Fitting a nanobody to a bacterial DUF3471 domain

This site on a bacterial DUF3471 domain-containing protein poses a problem of mixed chemistry. Its aromatic and aliphatic side chains lie among charged groups and exposed loop backbone, so a binder must cover oily surface without stranding polar atoms.

Target: LPTYAGTYDSAYWGPATISATESGLILTIGPARREYPLRHWEGDTFAFDPSGENAPPGSVSSARFADGTLTIDYFDENGLGTFTRGN

Starting nanobody: QVQLVETGGGLVQAGGSLRLSCVASGGTISSYIVGWFRQAPGKERDFVAGIRPDGGSTYYQDSVKGRFTISRDNAKNTVYLQMNSLKPEDTAVYYCKADDSELNPSGRPYSVWGRGTLVTVSS

All structures and binding outcomes here are computational estimates, and none has been measured. Numbering is sequential along each chain, not by an antibody scheme. Mutations are always in the binder, and each variant is built on and compared with the reference, the best design so far.

1. G35N, S101Y and G107P alter Ser101, which rests on target Trp13, and glycines that graze target Tyr12, Pro50 and Tyr74. With these mutations, the binder is predicted to bind far more loosely. No reliable pose emerges, so crowding by the larger residues is only a guess.

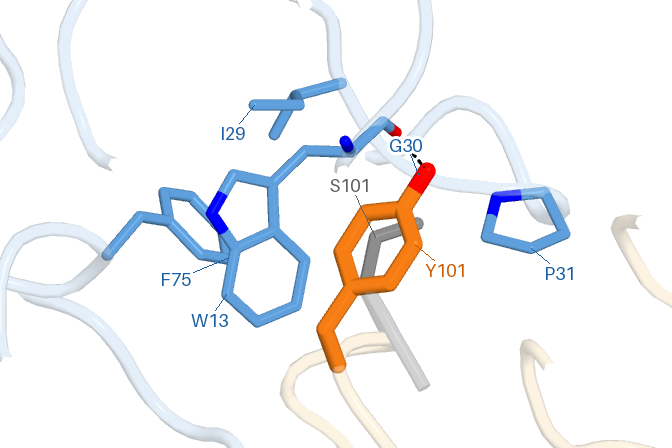
S101Y near target Trp13, Pro31 and Phe75, with the old side chain gray, the new one orange and target residues blue. Throughout, dashed lines are the polar contacts of just the one model drawn; the description keeps to bonds found in a majority of the models.

2. I33N, R52P and E102P replace Ile33, packed on target Tyr12 and Trp13; Arg52, hydrogen-bonded to the backbone of target Ser10 and Ala11; and Glu102, paired with target Arg34. The complex is expected to be much less stable. It has no dependable pose, plausibly because proline cannot supply either polar interaction.

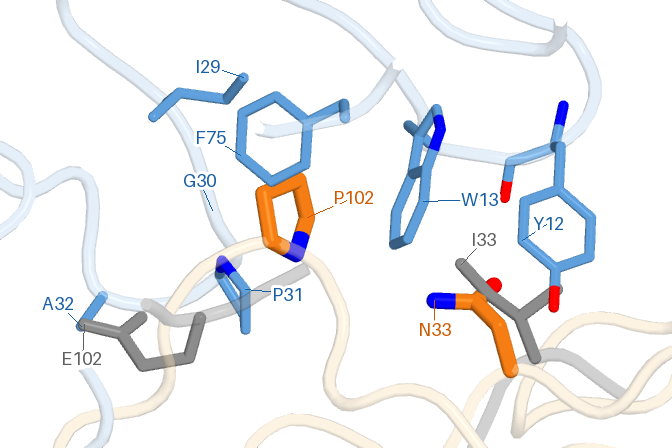
E102P and I33N near target Tyr12, Trp13, Pro31 and Ala32.

3. I33V, D100T and S101V change residues that all meet target Trp13, Asp100 only lightly. The combination hurts predicted binding. Val33 keeps only target Tyr12, Val101 moves to target Gly30, and Thr100 merely grazes the tryptophan. Reduced coverage of that ring may contribute, though no mutation is isolated.

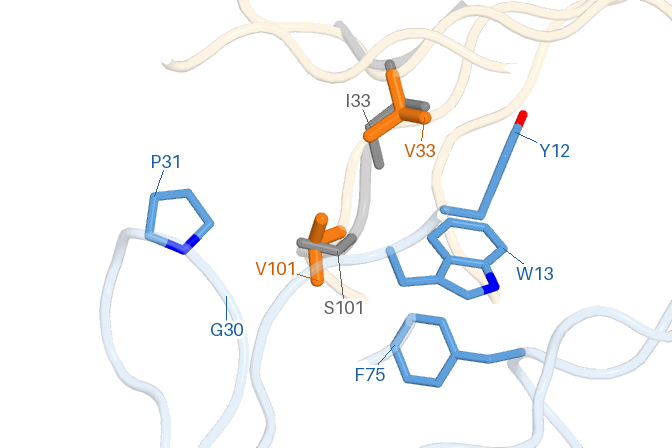
S101V and I33V near target Tyr12, Trp13 and Gly30.

4. L103I, N104R and R108P lie in CDR3, where Leu103 packs on target Tyr36, Pro50 and Phe75, Asn104 has no lasting partner, and Arg108 leans on target Tyr74. This variant is predicted to bind more tightly and becomes the reference. Ile103 additionally reaches target Ile29, Phe48 and Tyr74, and the Arg104 backbone hydrogen-bonds to Tyr74, which Pro108 only brushes. Isoleucine's branching probably suits this hydrophobic pocket.

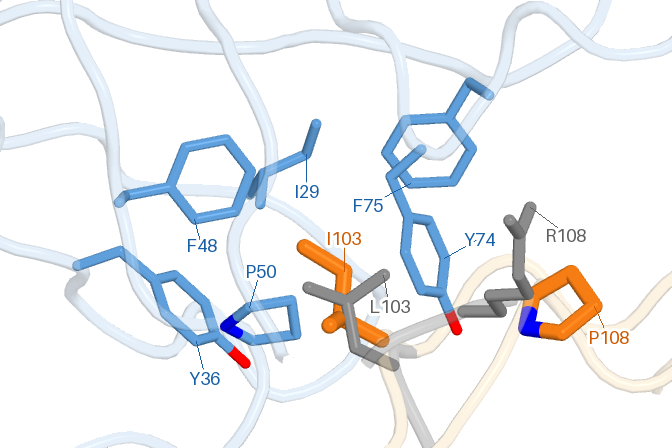
L103I and R108P with target Ile29, Tyr36, Phe48, Pro50, Tyr74 and Phe75.

5. K97Q, I103D and R104L replace the pocket isoleucine, Arg104 beside target Tyr74, and Lys97, which hydrogen-bonds to target Asn78. The modelled complex is much less stable. The pose shifts: Asp103 pairs with target Arg34, Leu104 lands on target Trp13 and Phe75, and Arg52 loses its original hydrogen bonds. Burying a carboxylate is costly, which likely drives residue 103 from the pocket.

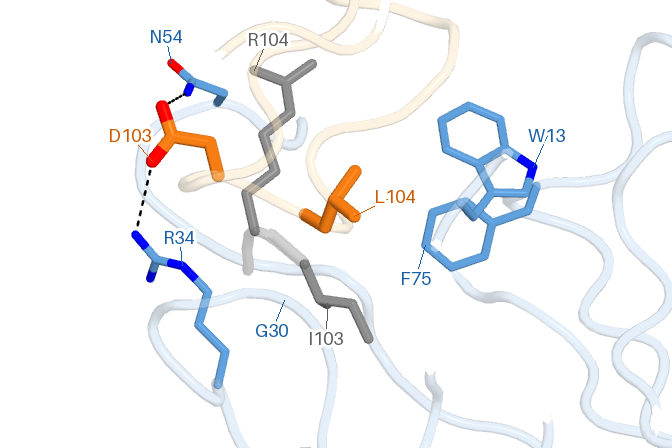
I103D and R104L near target Trp13, Arg34 and Phe75, with the reference superimposed on the variant's pose.

6. R104I, P105E and P109V affect Arg104's backbone bond to target Tyr74, Pro105's packing on target Ser51, and Pro109's on target Trp13 and Tyr74. Together they weaken computed binding. The hydrogen bond disappears and each new residue makes only glancing contact, suggesting a less snug loop.

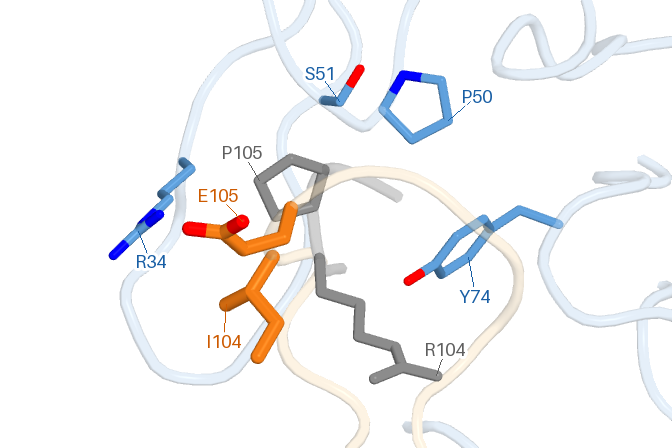
R104I and P105E near target Pro50, Ser51 and Tyr74.

7. E102K, G107R and P108R reverse the charge facing target Arg34 and replace residues that skim target Tyr74. The binder is predicted to bind about as before, and the reference stays. Lys102 gives up the salt bridge, while Arg108 forms one with target Asp73 and Arg107 touches target Gly58. Gains and losses may cancel.

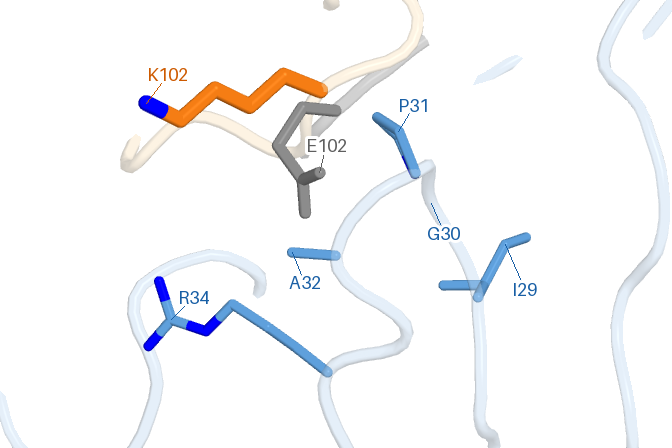
E102K near target Pro31, Ala32 and Arg34.

8. D99S, S101R and G107N change Asp99, hydrogen-bonded to target Tyr12; Ser101, on target Trp13; and Gly107, near target Tyr74. The complex is expected to be far less stable. Ser99 loses the hydrogen bond, Arg101 turns to target Pro31, and Asn107 packs on the same Tyr74. Serine may be too short to stand in for aspartate.

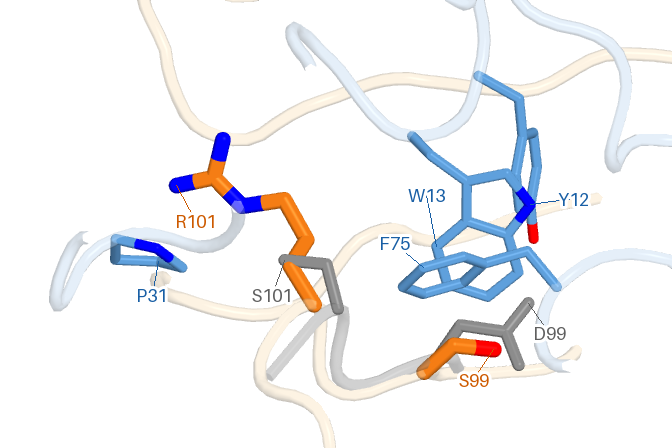
S101R and D99S near target Tyr12, Trp13 and Pro31.

9. R52N, R104V and P109Y alter Arg52 on the target's Ser10–Gly14 stretch and the residues at 104 and 109 that meet target Tyr74. They sharply reduce predicted binding. Val104 keeps its backbone bond, but Asn52 loses arginine's hydrogen bonds and Tyr109 finds no stable partner. Asparagine apparently lacks the reach.

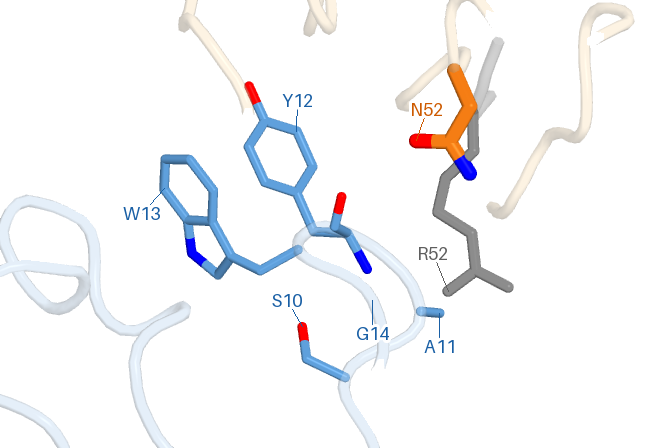
R52N beside target Ser10, Ala11 and Tyr12.

10. G50T, R52N and P109F again replace Arg52 and Pro109, along with Gly50, which grazes target Tyr12. This binder is predicted to bind much more loosely. No credible pose is found. Like variant 9, it combines a shortened residue 52 with an aromatic 109, leaving their effects entangled.

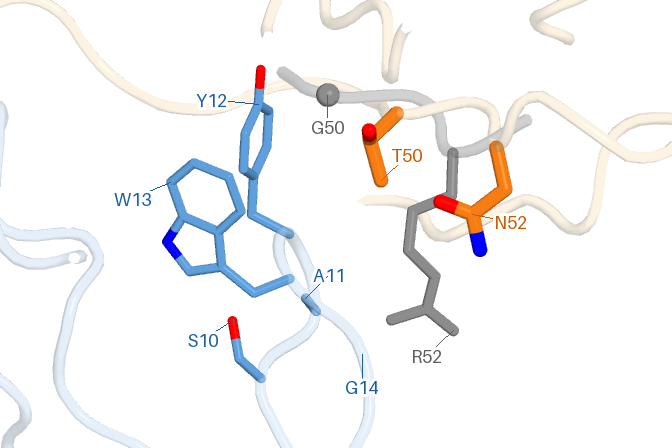
R52N and G50T near target Ala11, Tyr12 and Trp13.

11. G50D, Y59W and R104G change Gly50 beside target Tyr12, Tyr59 on target Ala11, and Arg104 at target Tyr74. The computed complex is much less stable. Asp50 and Trp59 both pack on Tyr12, but Arg52 loses that ring and its bond to target Ser10, and Gly104 loses the backbone bond. The added bulk may displace the arginine.

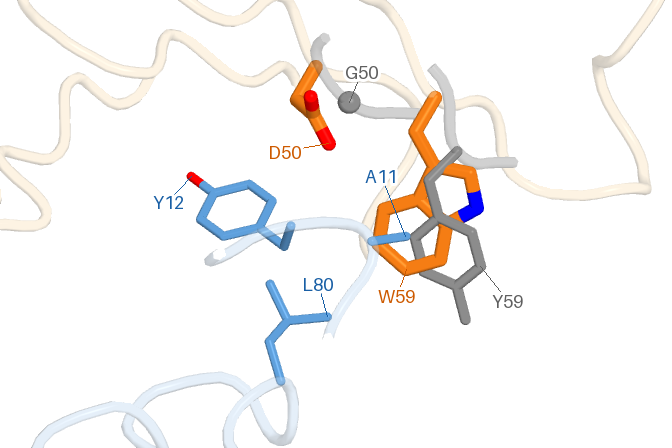
Y59W and G50D with target Ala11, Tyr12 and Leu80.

12. R104S, P108K and P109L replace residues around target Tyr74, of which Pro109 also touches target Trp13. They improve predicted binding and give a new reference. Ser104 retains the backbone bond to Tyr74, the Lys108 backbone adds another, and Leu109 extends its packing to target Phe75. Leucine seems to fit among these rings, and removing prolines frees backbone NH groups.

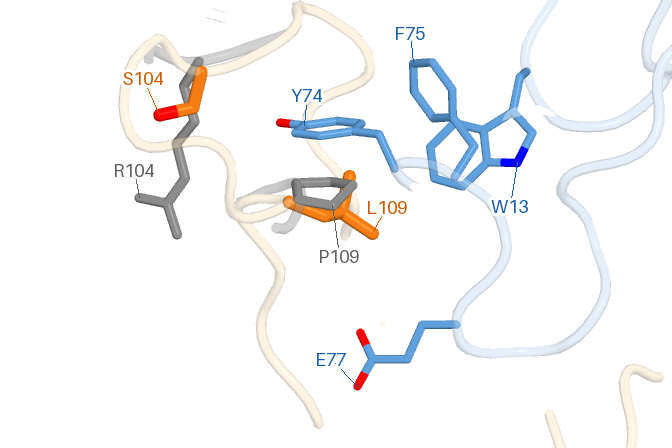
P109L and R104S with target Trp13, Tyr74 and Phe75.

13. I33W, R52F and D99F put aromatic rings in place of residues that all touch target Tyr12. The binder is predicted to bind far more loosely. Its pose cannot be assigned with confidence. The rings probably crowd one another, and phenylalanine cannot reproduce the hydrogen bonds of Arg52 or Asp99.

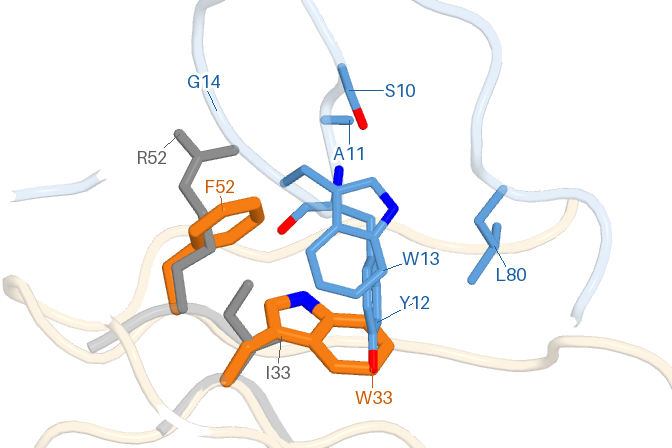
R52F and I33W near target Tyr12 and Trp13, with the variant superimposed on the reference pose.

14. R52K, D99E and P105A preserve the charges beside target Tyr12 and replace the proline on target Ser51. The complex is expected to be much less stable. Glu99 still hydrogen-bonds to Tyr12 and the Ala105 backbone bonds to Ser51, but Lys52 only skims the target. Arginine's flat, multi-donor guanidinium group therefore seems to matter beyond its charge.

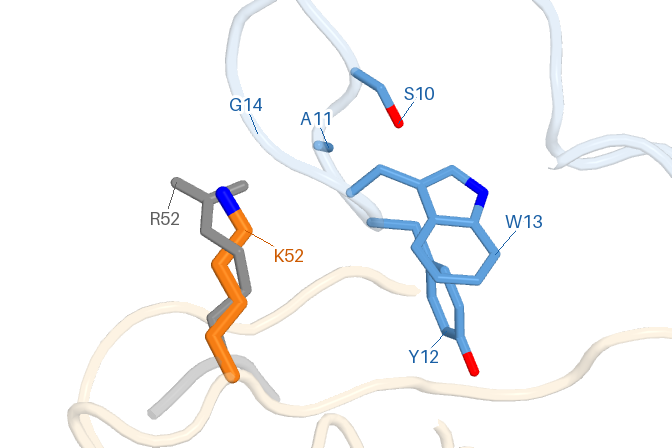
R52K along target Ser10 to Gly14.

15. S101K, E102I and I103F alter Ser101 on target Trp13, Glu102 at target Pro31, Ala32 and Arg34, and the pocket isoleucine. They greatly weaken modelled binding. In a shifted pose, Lys101 and Ile102 both meet target Trp13 and Phe75, while Phe103 rests outside the pocket on Pro31. Its ring may be too large to enter.

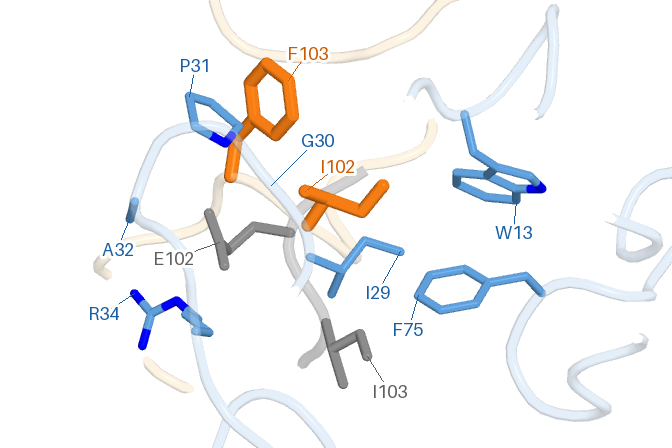
E102I and I103F near target Trp13, Ile29, Pro31 and Phe75.

16. I33D, D99E and P105S change Ile33 and Asp99, both against target Tyr12 and Trp13, and Pro105 on target Ser51. This variant is predicted to bind much more loosely. It docks differently, with Asp33 paired to target Arg34, Glu99 on target Pro31 and Ser105 unengaged. An acid at 33 likely suits the aromatic surface poorly.

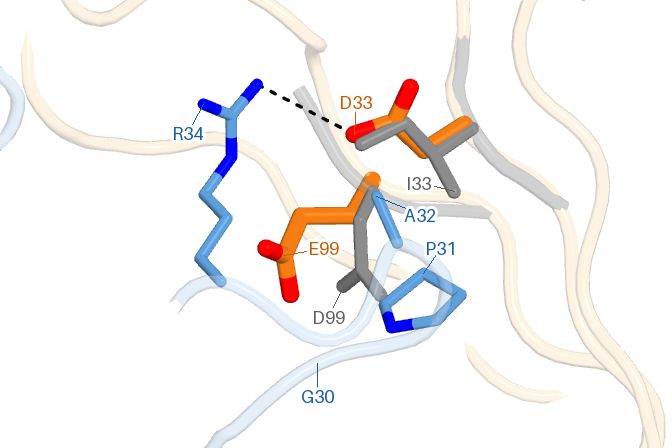
I33D and D99E near target Pro31, Ala32 and Arg34, with the reference superimposed on the variant's pose.

17. I33V, S101P and S104A replace Ile33 and Ser101, both touching target Trp13, and Ser104, whose backbone bonds to target Tyr74. The complex is predicted to be more stable, and this variant becomes the reference. Val33 keeps target Tyr12, Pro101 meets target Pro31, and Ala104 preserves the bond. Arg52 now covers Trp13 and Lys97 pairs with target Glu77, although Glu102 loses its salt bridge. Since I33V also appears in variant 3, stiffening of CDR3 by proline is a more appealing, though unproven, explanation.

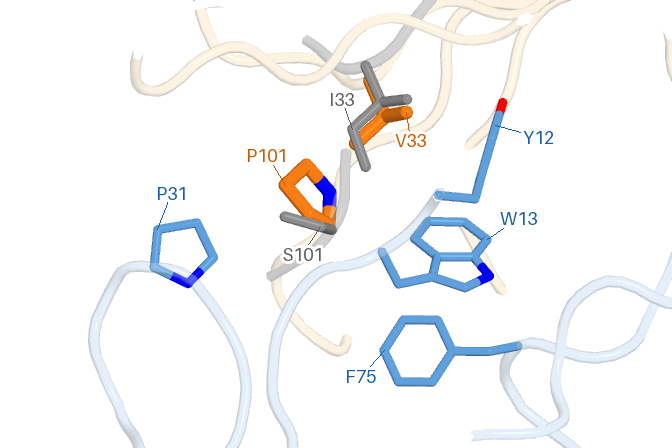
S101P and I33V with target Tyr12, Trp13 and Pro31.

18. K97Y, I103N and A104F replace Lys97 at target Glu77 and Asn78, the pocket isoleucine, and Ala104 at target Tyr74. They severely impair predicted binding. Tyr97 forms no salt bridge, Asn103 turns to target Asn54, and Phe104 covers target Tyr36 and Pro50 without reaching Ile29, Phe48 or Phe75. The pocket is probably left underfilled.

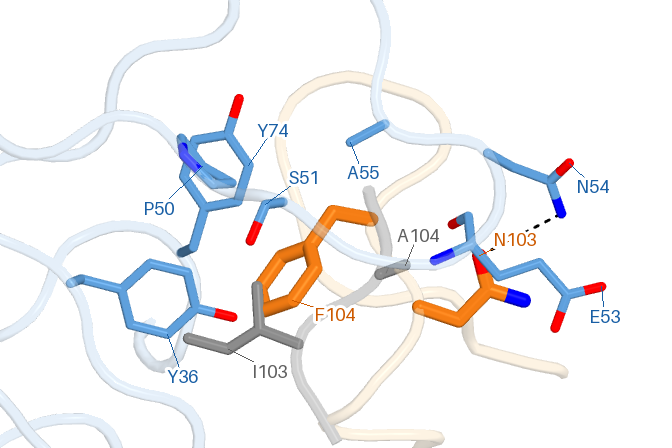
A104F and I103N near target Tyr36, Pro50, Asn54 and Tyr74.

The best design is variant 17, predicted with a confident interface to bind far better than the start. It carries I33V, S101P, L103I, N104A, R108K and P109L.

Final nanobody: QVQLVETGGGLVQAGGSLRLSCVASGGTISSYVVGWFRQAPGKERDFVAGIRPDGGSTYYQDSVKGRFTISRDNAKNTVYLQMNSLKPEDTAVYYCKADDPEIAPSGKLYSVWGRGTLVTVSS

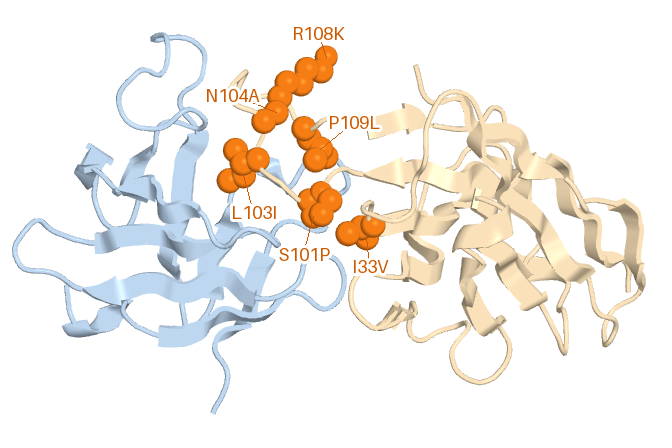
The final complex, with the target pale blue, the binder pale orange and side chains that differ from the start as orange spheres.

Because mutations come in groups, individual preferences remain inferences. The predictions favor isoleucine at 103, in the pocket lined by target Ile29, Tyr36, Phe48, Pro50, Tyr74 and Phe75, and leucine at 109 against target Trp13 and Tyr74. They favor keeping Arg52 on the backbone of target Ser10 and Ala11, Asp99 bonded to target Tyr12, and Lys97 beside target Glu77 and Asn78. Framework Phe37 and Phe47, never varied, cover target Leu80.

Compact residues suit the surrounding positions: valine or isoleucine at 33, and proline at 101 and 105. Position 104 works through its backbone and accepts alanine, serine or arginine, while the salt bridge from Glu102 appears dispensable. The predictions argue against polar or aromatic residues at 103, aromatic residues at 109, added bulk around target Tyr12, and replacing Arg52, even with lysine.